A tyrosine, with its flat ring and polar hydroxyl, is the landmark of this binding site. It belongs to a largely helical surface on our target, the 4-vinyl reductase 4VR domain-containing protein from a Candidatus Helarchaeota archaeon.

Target sequence: MEIFTGELPFIELKREDMLKVKWSRSILPIIYGYIMPMIKEKWGTEKGIVKLKEFGHRVMEDLLLYWTPKGNTIKKILQDTYKTHFFIKLHKIKEFKKETPRKWLVYDDNCILCWEGVEETEIHYCIALGGAIEFLLNSLNQSGYKNIPKVVVNTIASKARGDKLCTHEIIEVI

The starting design, a 79-residue minibinder: MDYFRFFFDDDDDDIPIDFSKNADIEELAEILEELLEKLKKKLKKTKDPEKKKELRAEIAVVKAILELLAEDADDRRRR

Predicted structure:
Amino acid sequence: MEIFTGELPFIELKREDMLKVKWSRSILPIIYGYIMPMIKEKWGTEKGIVKLKEFGHRVMEDLLLYWTPKGNTIKKILQDTYKTHFFIKLHKIKEFKKETPRKWLVYDDNCILCWEGVEETEIHYCIALGGAIEFLLNSLNQSGYKNIPKVVVNTIASKARGDKLCTHEIIEVI
Amino acid sequence: MDYFRFFFDDDDDDIPIDFSKNADIEELAEILEELLEKLKKKLKKTKDPEKKKELRAEIAVVKAILELLAEDADDRRRR
Repeated sequence: MEIFTGELPFIELKREDMLKVKWSRSILPIIYGYIMPMIKEKWGTEKGIVKLKEFGHRVMEDLLLYWTPKGNTIKKILQDTYKTHFFIKLHKIKEFKKETPRKWLVYDDNCILCWEGVEETEIHYCIALGGAIEFLLNSLNQSGYKNIPKVVVNTIASKARGDKLCTHEIIEVI
Repeated sequence: MDYFRFFFDDDDDDIPIDFSKNADIEELAEILEELLEKLKKKLKKTKDPEKKKELRAEIAVVKAILELLAEDADDRRRR
């Protein structure tokens, strides 16, 4: 019988890298093995997206009880958030200043939830991270941050579905 | 079985979590509730602010999973 032994090869890594390994080998099997099949089976694609976003909202709501991100722009806030709680350096944020409503694209090449490309034809697994971002930014807007509008966040690409990068689209609500 | 273990920093051993790949939703919920209580106890003992942040993130995720599992249990009782 060939099964995963669960022992990790520990190399001397930065603390952030060690935390990512810990999360991806501890939480990911629970999420992919139990939660994602349950959501897909029980609610289907459209409602499943809503449930995954709500999951991300709940996680971020708890984190905000004990932490506030550094920075006062979407870019700086998300860079701090990714480093602090997602345990990776955010790859890139692109802002579309000429568009109405305002729009940002968040590119993540090392997503904690999508650390290996797995084809999933219907649902991006990292929608939960998109939900966390949505709740965070809306909470900061409600708290009076002048540079953070009310937003909707949509996950439009993920490594779990075979895309090159995980991509979250942030759109201002007018 | 070891692929479901939480790896802690150099101050403590792993919290062992043993999941059968055939465990049902109620068994998963019981395991996660035990994990949640162990994480909360460790948070109370932890003084390092950075380690506290890590534990709070773990607790937040486990709580959110338990809430989702509770929604599934409610739906099944209505059937």

All structures and binding changes here are computed predictions, and none is measured.

The landmark is target Tyr34, contacted by the binder's first helix, second strand and the loop between them. The binder's second helix lays nonpolar side chains against the target and forms salt bridges alongside them. Each mutant is compared with the working design, the best one so far.

## Mutant 1: E71Q

Under E71Q, predicted affinity for the target drops sharply. Binder Glu71, on the second helix, forms salt bridges with target Lys51 and Arg58, despite lying near the like-charged Glu54. Glutamine has a similar shape but no charge, and the mutant cannot be placed reliably on the target. The negative charge probably helps anchor this end of the helix.

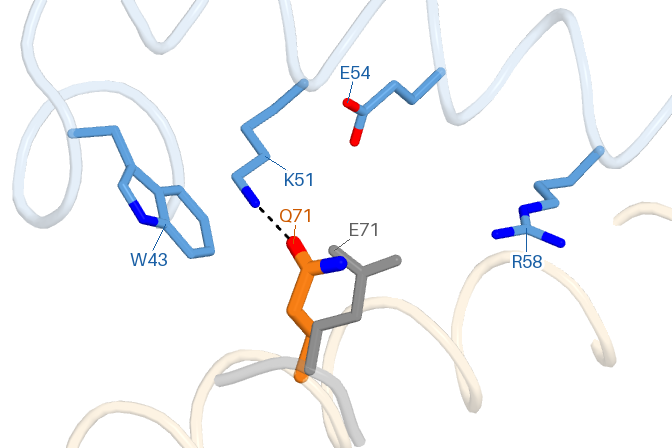
E71Q near target Trp43, Lys51, Glu54 and Arg58, with the old side chain gray, the new one orange and target residues blue. Only one of the repeated predictions is pictured each time, with dashes for its possible hydrogen bonds; some don't hold up in repeat predictions, and the text doesn't count them.

## Mutant 2: F7P

F7P is predicted to reduce affinity relative to the working design. In a binder loop, Phe7 rests against target Leu8 and Lys22 and makes a backbone hydrogen bond to Lys22. Proline, which lacks both the aromatic ring and a backbone NH, only grazes Lys22. The binder shifts, losing contacts with target Pro29 and Tyr34, so the cost may extend beyond the loop.

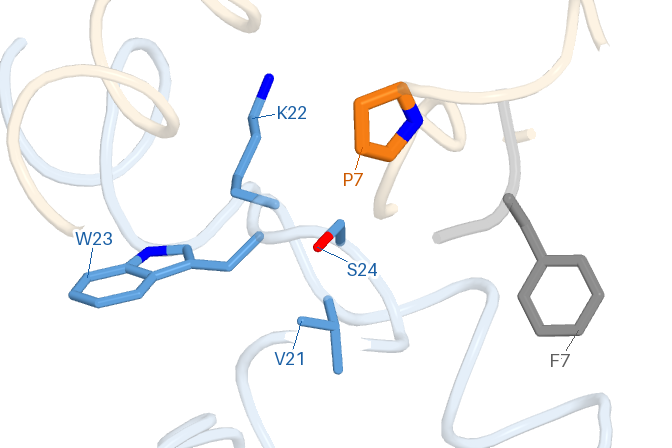
F7P near target Lys22 and Trp23, with the old binder superimposed on the new pose.

## Mutant 3: L28A

For L28A, the prediction is weaker binding. Leu28, on the binder's first helix, lies against target Tyr34, whereas alanine makes no lasting contact. The pose changes, and binder Phe4 and Leu68 lose target Pro29 and Met38, respectively. A methyl group seems too short to do the leucine's job.

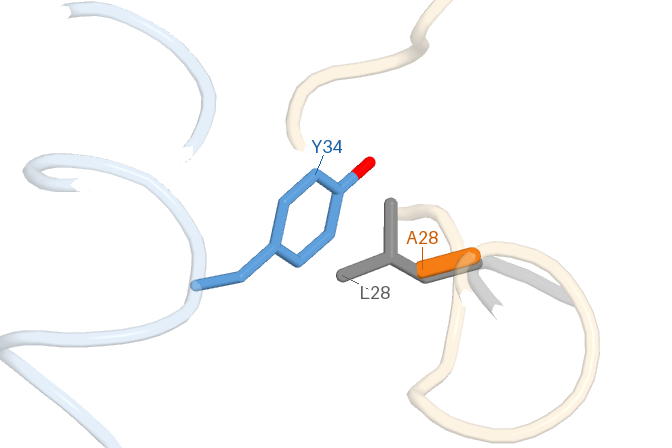
L28A beside target Tyr34.

## Mutant 4: A57Y

Predicted binding after A57Y is worse than that of the working design. Ala57, on the binder's second helix, only brushes target Trp23, Leu63, His85 and Phe87. Tyrosine presses against target Leu28, Leu63, His85, Phe86 and Phe87, but the binder moves and gives up contacts with Pro29 and Tyr34. The ring may fit only at the expense of the rest of the interface.

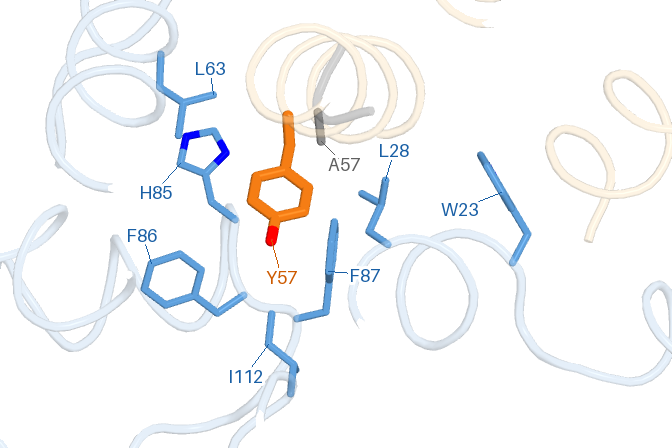
A57Y among target Trp23, Leu28, Leu63, His85, Phe86 and Phe87.

## Mutant 5: E54R

With E54R, the binder is expected to hold the target far more loosely. Binder Glu54, also on the second helix, pairs with target Arg15 and leans on Leu19. The arginine mutant yields no trustworthy pose. Reversing the charge plausibly turns an attraction to Arg15 into a repulsion.

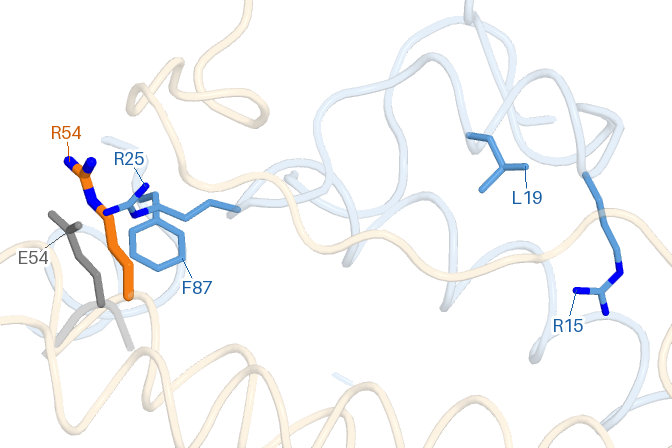
E54R near target Arg15, Leu19, Arg25 and Phe87.

## Mutant 6: Y3G

When Y3G is modeled, the complex is destabilized. Tyr3, on the binder's first strand, only skims target Arg25, and glycine only skims Ile88. As the pose shifts, binder Ile25 gains target Met38, but contacts with Pro29 and Tyr34 are lost. The effect is probably indirect: flexible glycine may loosen a strand that positions other residues.

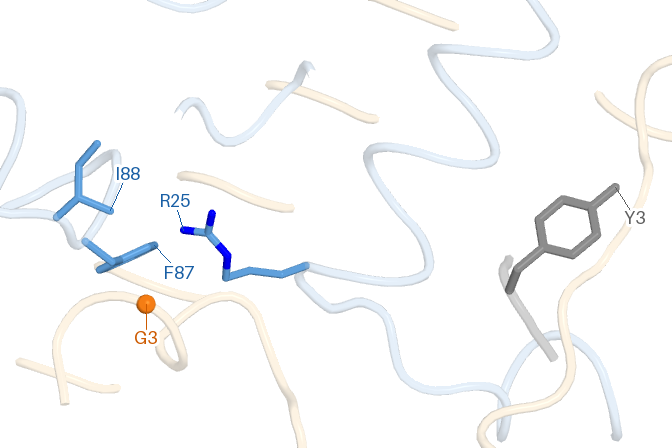
Y3G near target Arg25, Phe87 and Ile88, with the old binder superimposed on the new pose.

## Mutant 7: F6T

Under F6T, computed affinity goes down. Phe6, on the same binder strand, covers target Ser26 and Ile27, while the smaller, more polar threonine scarcely reaches Ser24. The shifted pose brings binder Ala57 against target Phe87, which apparently does not make up for the missing ring.

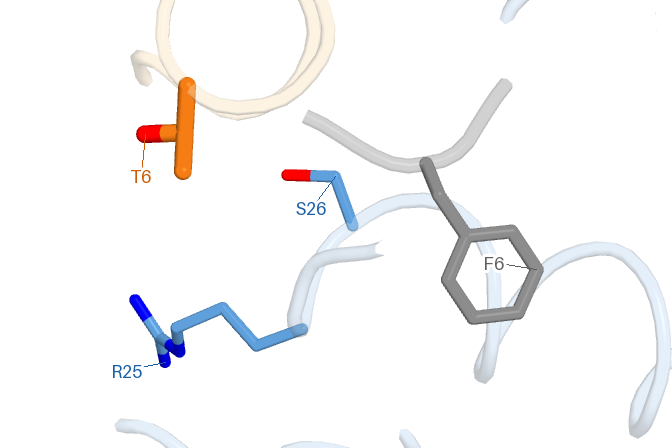
F6T near target Arg25 and Ser26, with the old binder superimposed on the new pose.

## Mutant 8: A57L

A57L is predicted to enhance affinity over the working design. Where the binder's alanine only brushes its neighbors, leucine settles against target Trp23 and Phe87. Unlike tyrosine, it does so without displacing the binder, which suggests that a medium-sized aliphatic side chain suits this space. The working design now carries A57L.

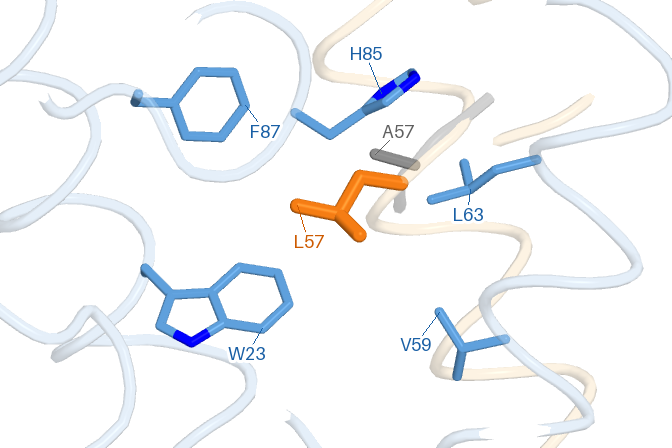
A57L among target Trp23, Val59, Leu63, His85 and Phe87.

## Mutant 9: D72E

For D72E, the prediction is no real difference. Asp72, late in the binder's second helix, touches target Lys42 and forms a salt bridge with it. The longer glutamate keeps the bridge and reaches Met38. The pose adjusts, gaining contacts with target Ile27 and Ile30 while binder Ile65 loses Ile35. These changes may balance, and the mutation is not kept.

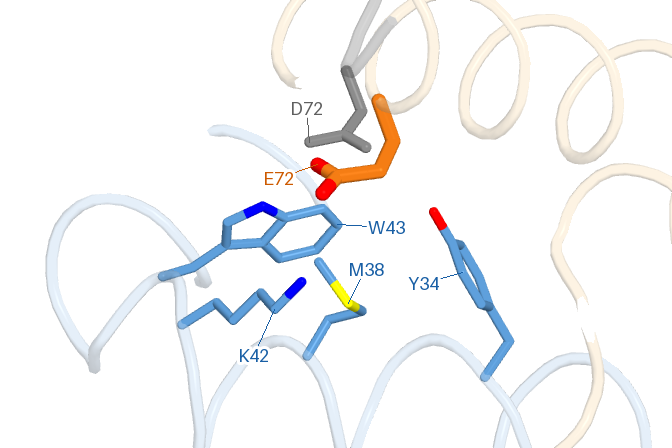
D72E near target Tyr34, Met38, Lys42 and Trp43.

## Mutant 10: K21M

Predicted binding after K21M is on par with that of the working design. Binder Lys21, in a loop, hydrogen-bonds to target Tyr34 through the backbone. Methionine retains that bond and, in a shifted pose, adds packing against Gly33 and Tyr34. The extra contact brings no evident benefit, and Lys21 stays.

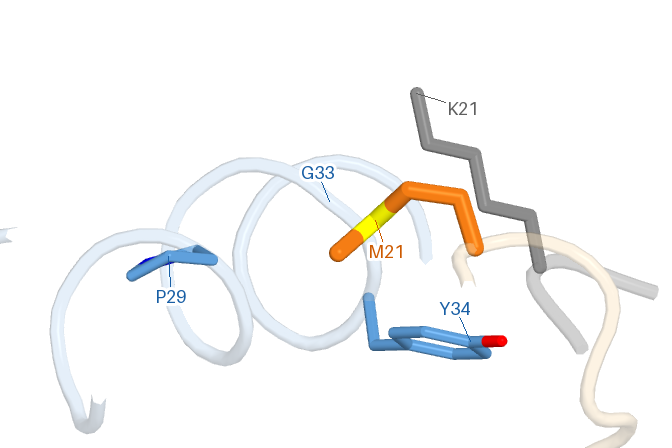
K21M near target Pro29, Gly33 and Tyr34.

## Mutant 11: L57H

With L57H, the binder is expected to grip the target much less tightly. Binder Leu57 sits against target Trp23 and Phe87. Histidine leaves Trp23, contacts His85, Phe86 and Phe87, and hydrogen-bonds to the His85 backbone as the binder moves. Both rings tried here shift the pose and fare poorly, so nonpolar fit seems to matter more than an added hydrogen bond.

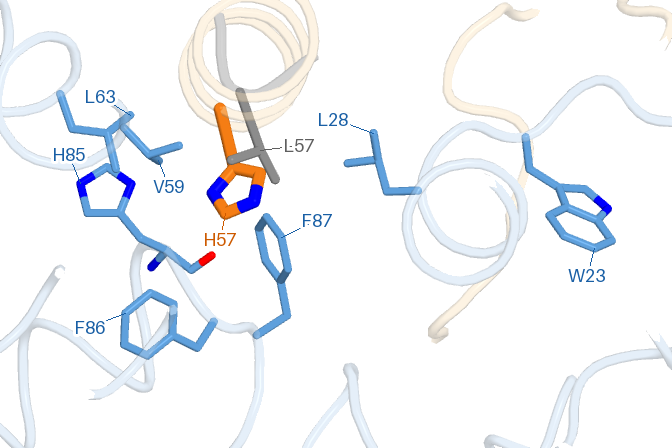
L57H among target Trp23, Leu28, Leu63, His85, Phe86 and Phe87.

## Mutant 12: E71R

When E71R is modeled, the complex becomes less stable. Binder Glu71's salt bridges give way to a positive charge close to target Arg58. The pose shifts, and new contacts with target Ile31 and Ser26 do not compensate. Like E71Q, this points to a need for negative charge, though the contacts do not explain why neutral glutamine fares worse than arginine.

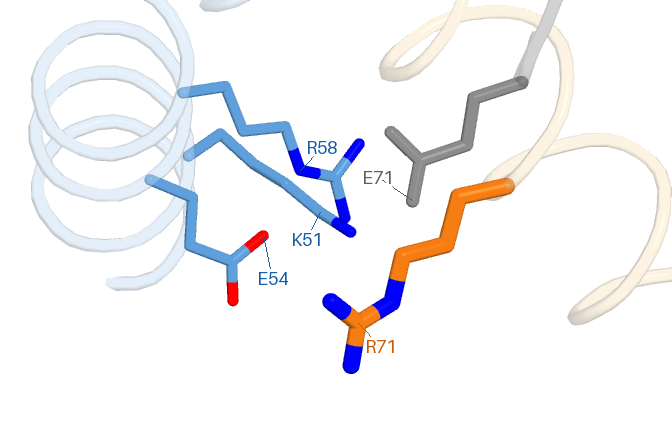
E71R near target Lys51, Glu54 and Arg58.

## Mutant 13: N22L

Under N22L, predicted affinity holds steady. Asn22, in a binder loop, makes only glancing contact with target Tyr34, and leucine packs against it. As with K21M, more nonpolar contact from this loop seems to add little. The mutation is not kept.

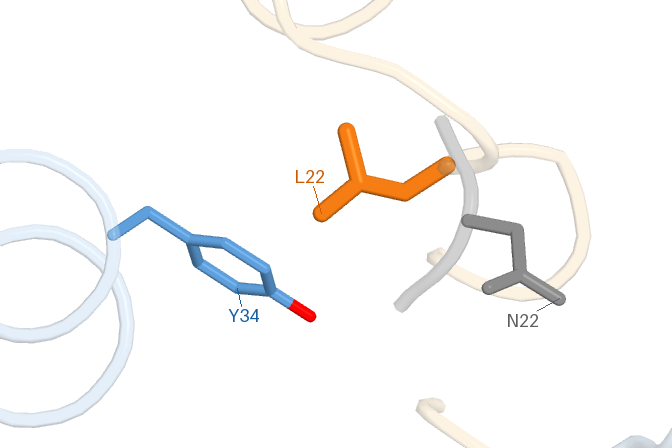
N22L beside target Tyr34, with the old binder superimposed on the new pose.

## Mutant 14: D75P

D75P is predicted to preserve the working design's affinity. Asp75, in the binder's tail, forms a salt bridge with target Lys42 in the starting design but by now only grazes Trp43. Proline makes no persistent contact, and although the pose shifts, there appears to be little to lose here. Asp75 stays.

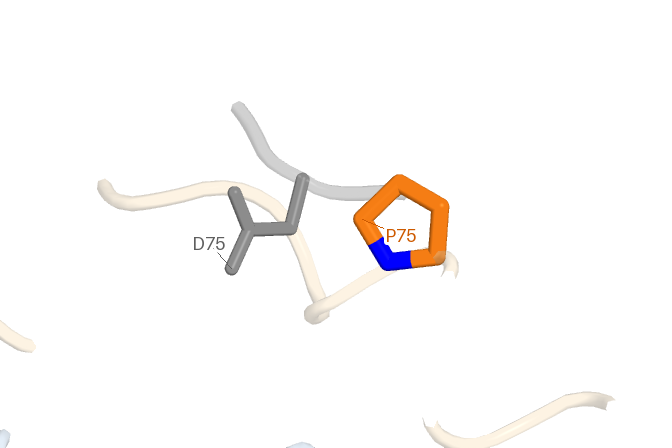
D75P, with the old binder superimposed on the new pose and no target residue close enough to draw.

## Mutant 15: D72A

For D72A, the prediction is stronger binding. The binder gives up Asp72's salt bridge with target Lys42, and alanine nestles against Met38 and Trp43. In the shifted pose, binder Glu71 also meets Trp43. Since glutamate keeps the bridge without benefit, close nonpolar contact seems more valuable here than the charge pair. D72A joins the working design.

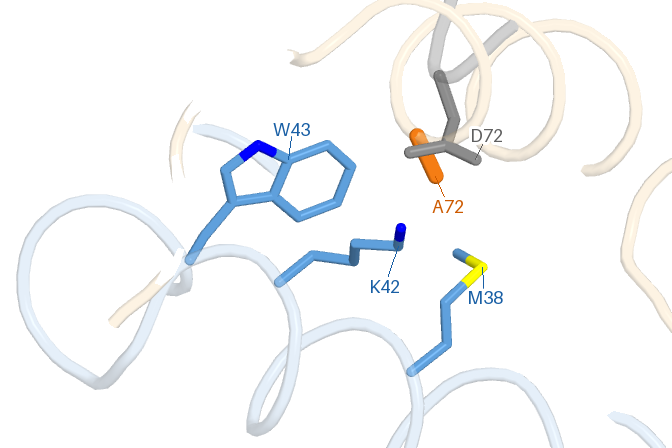
D72A near target Met38, Lys42 and Trp43.

## What the target asks of a binder

The best design combines A57L and D72A and is predicted to bind far better than the start.

Final sequence: MDYFRFFFDDDDDDIPIDFSKNADIEELAEILEELLEKLKKKLKKTKDPEKKKELRLEIAVVKAILELLAEAADDRRRR

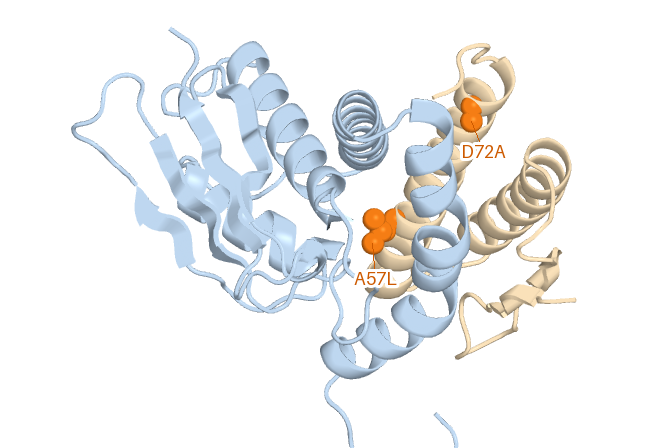
The final complex, with the target pale blue, the binder pale orange and the side chains that differ from the start as orange spheres.

The predictions favor an interface built around the binder's second helix, with leucine at 57 against target Trp23 and alanine at 72 against Met38 and Trp43. Between them, binder Ala60, Val61, Ala64, Ile65, Leu68 and Leu69 supply nonpolar contacts, though none is tested by mutation. Glutamate is favored at binder positions 54 and 71, facing target Arg15 and Lys51, respectively.

Outside that helix, the predictions favor keeping binder Phe6 over target Ser26, Leu28 against target Tyr34, and Tyr3 and Phe7 as probable supports for the pose. Binder positions 21, 22 and 75 tolerate the changes tried. They argue against tyrosine or histidine at 57, reversing the charge at 54, removing or reversing it at 71, and trading the large side chains at 3, 6, 7 and 28 for small ones.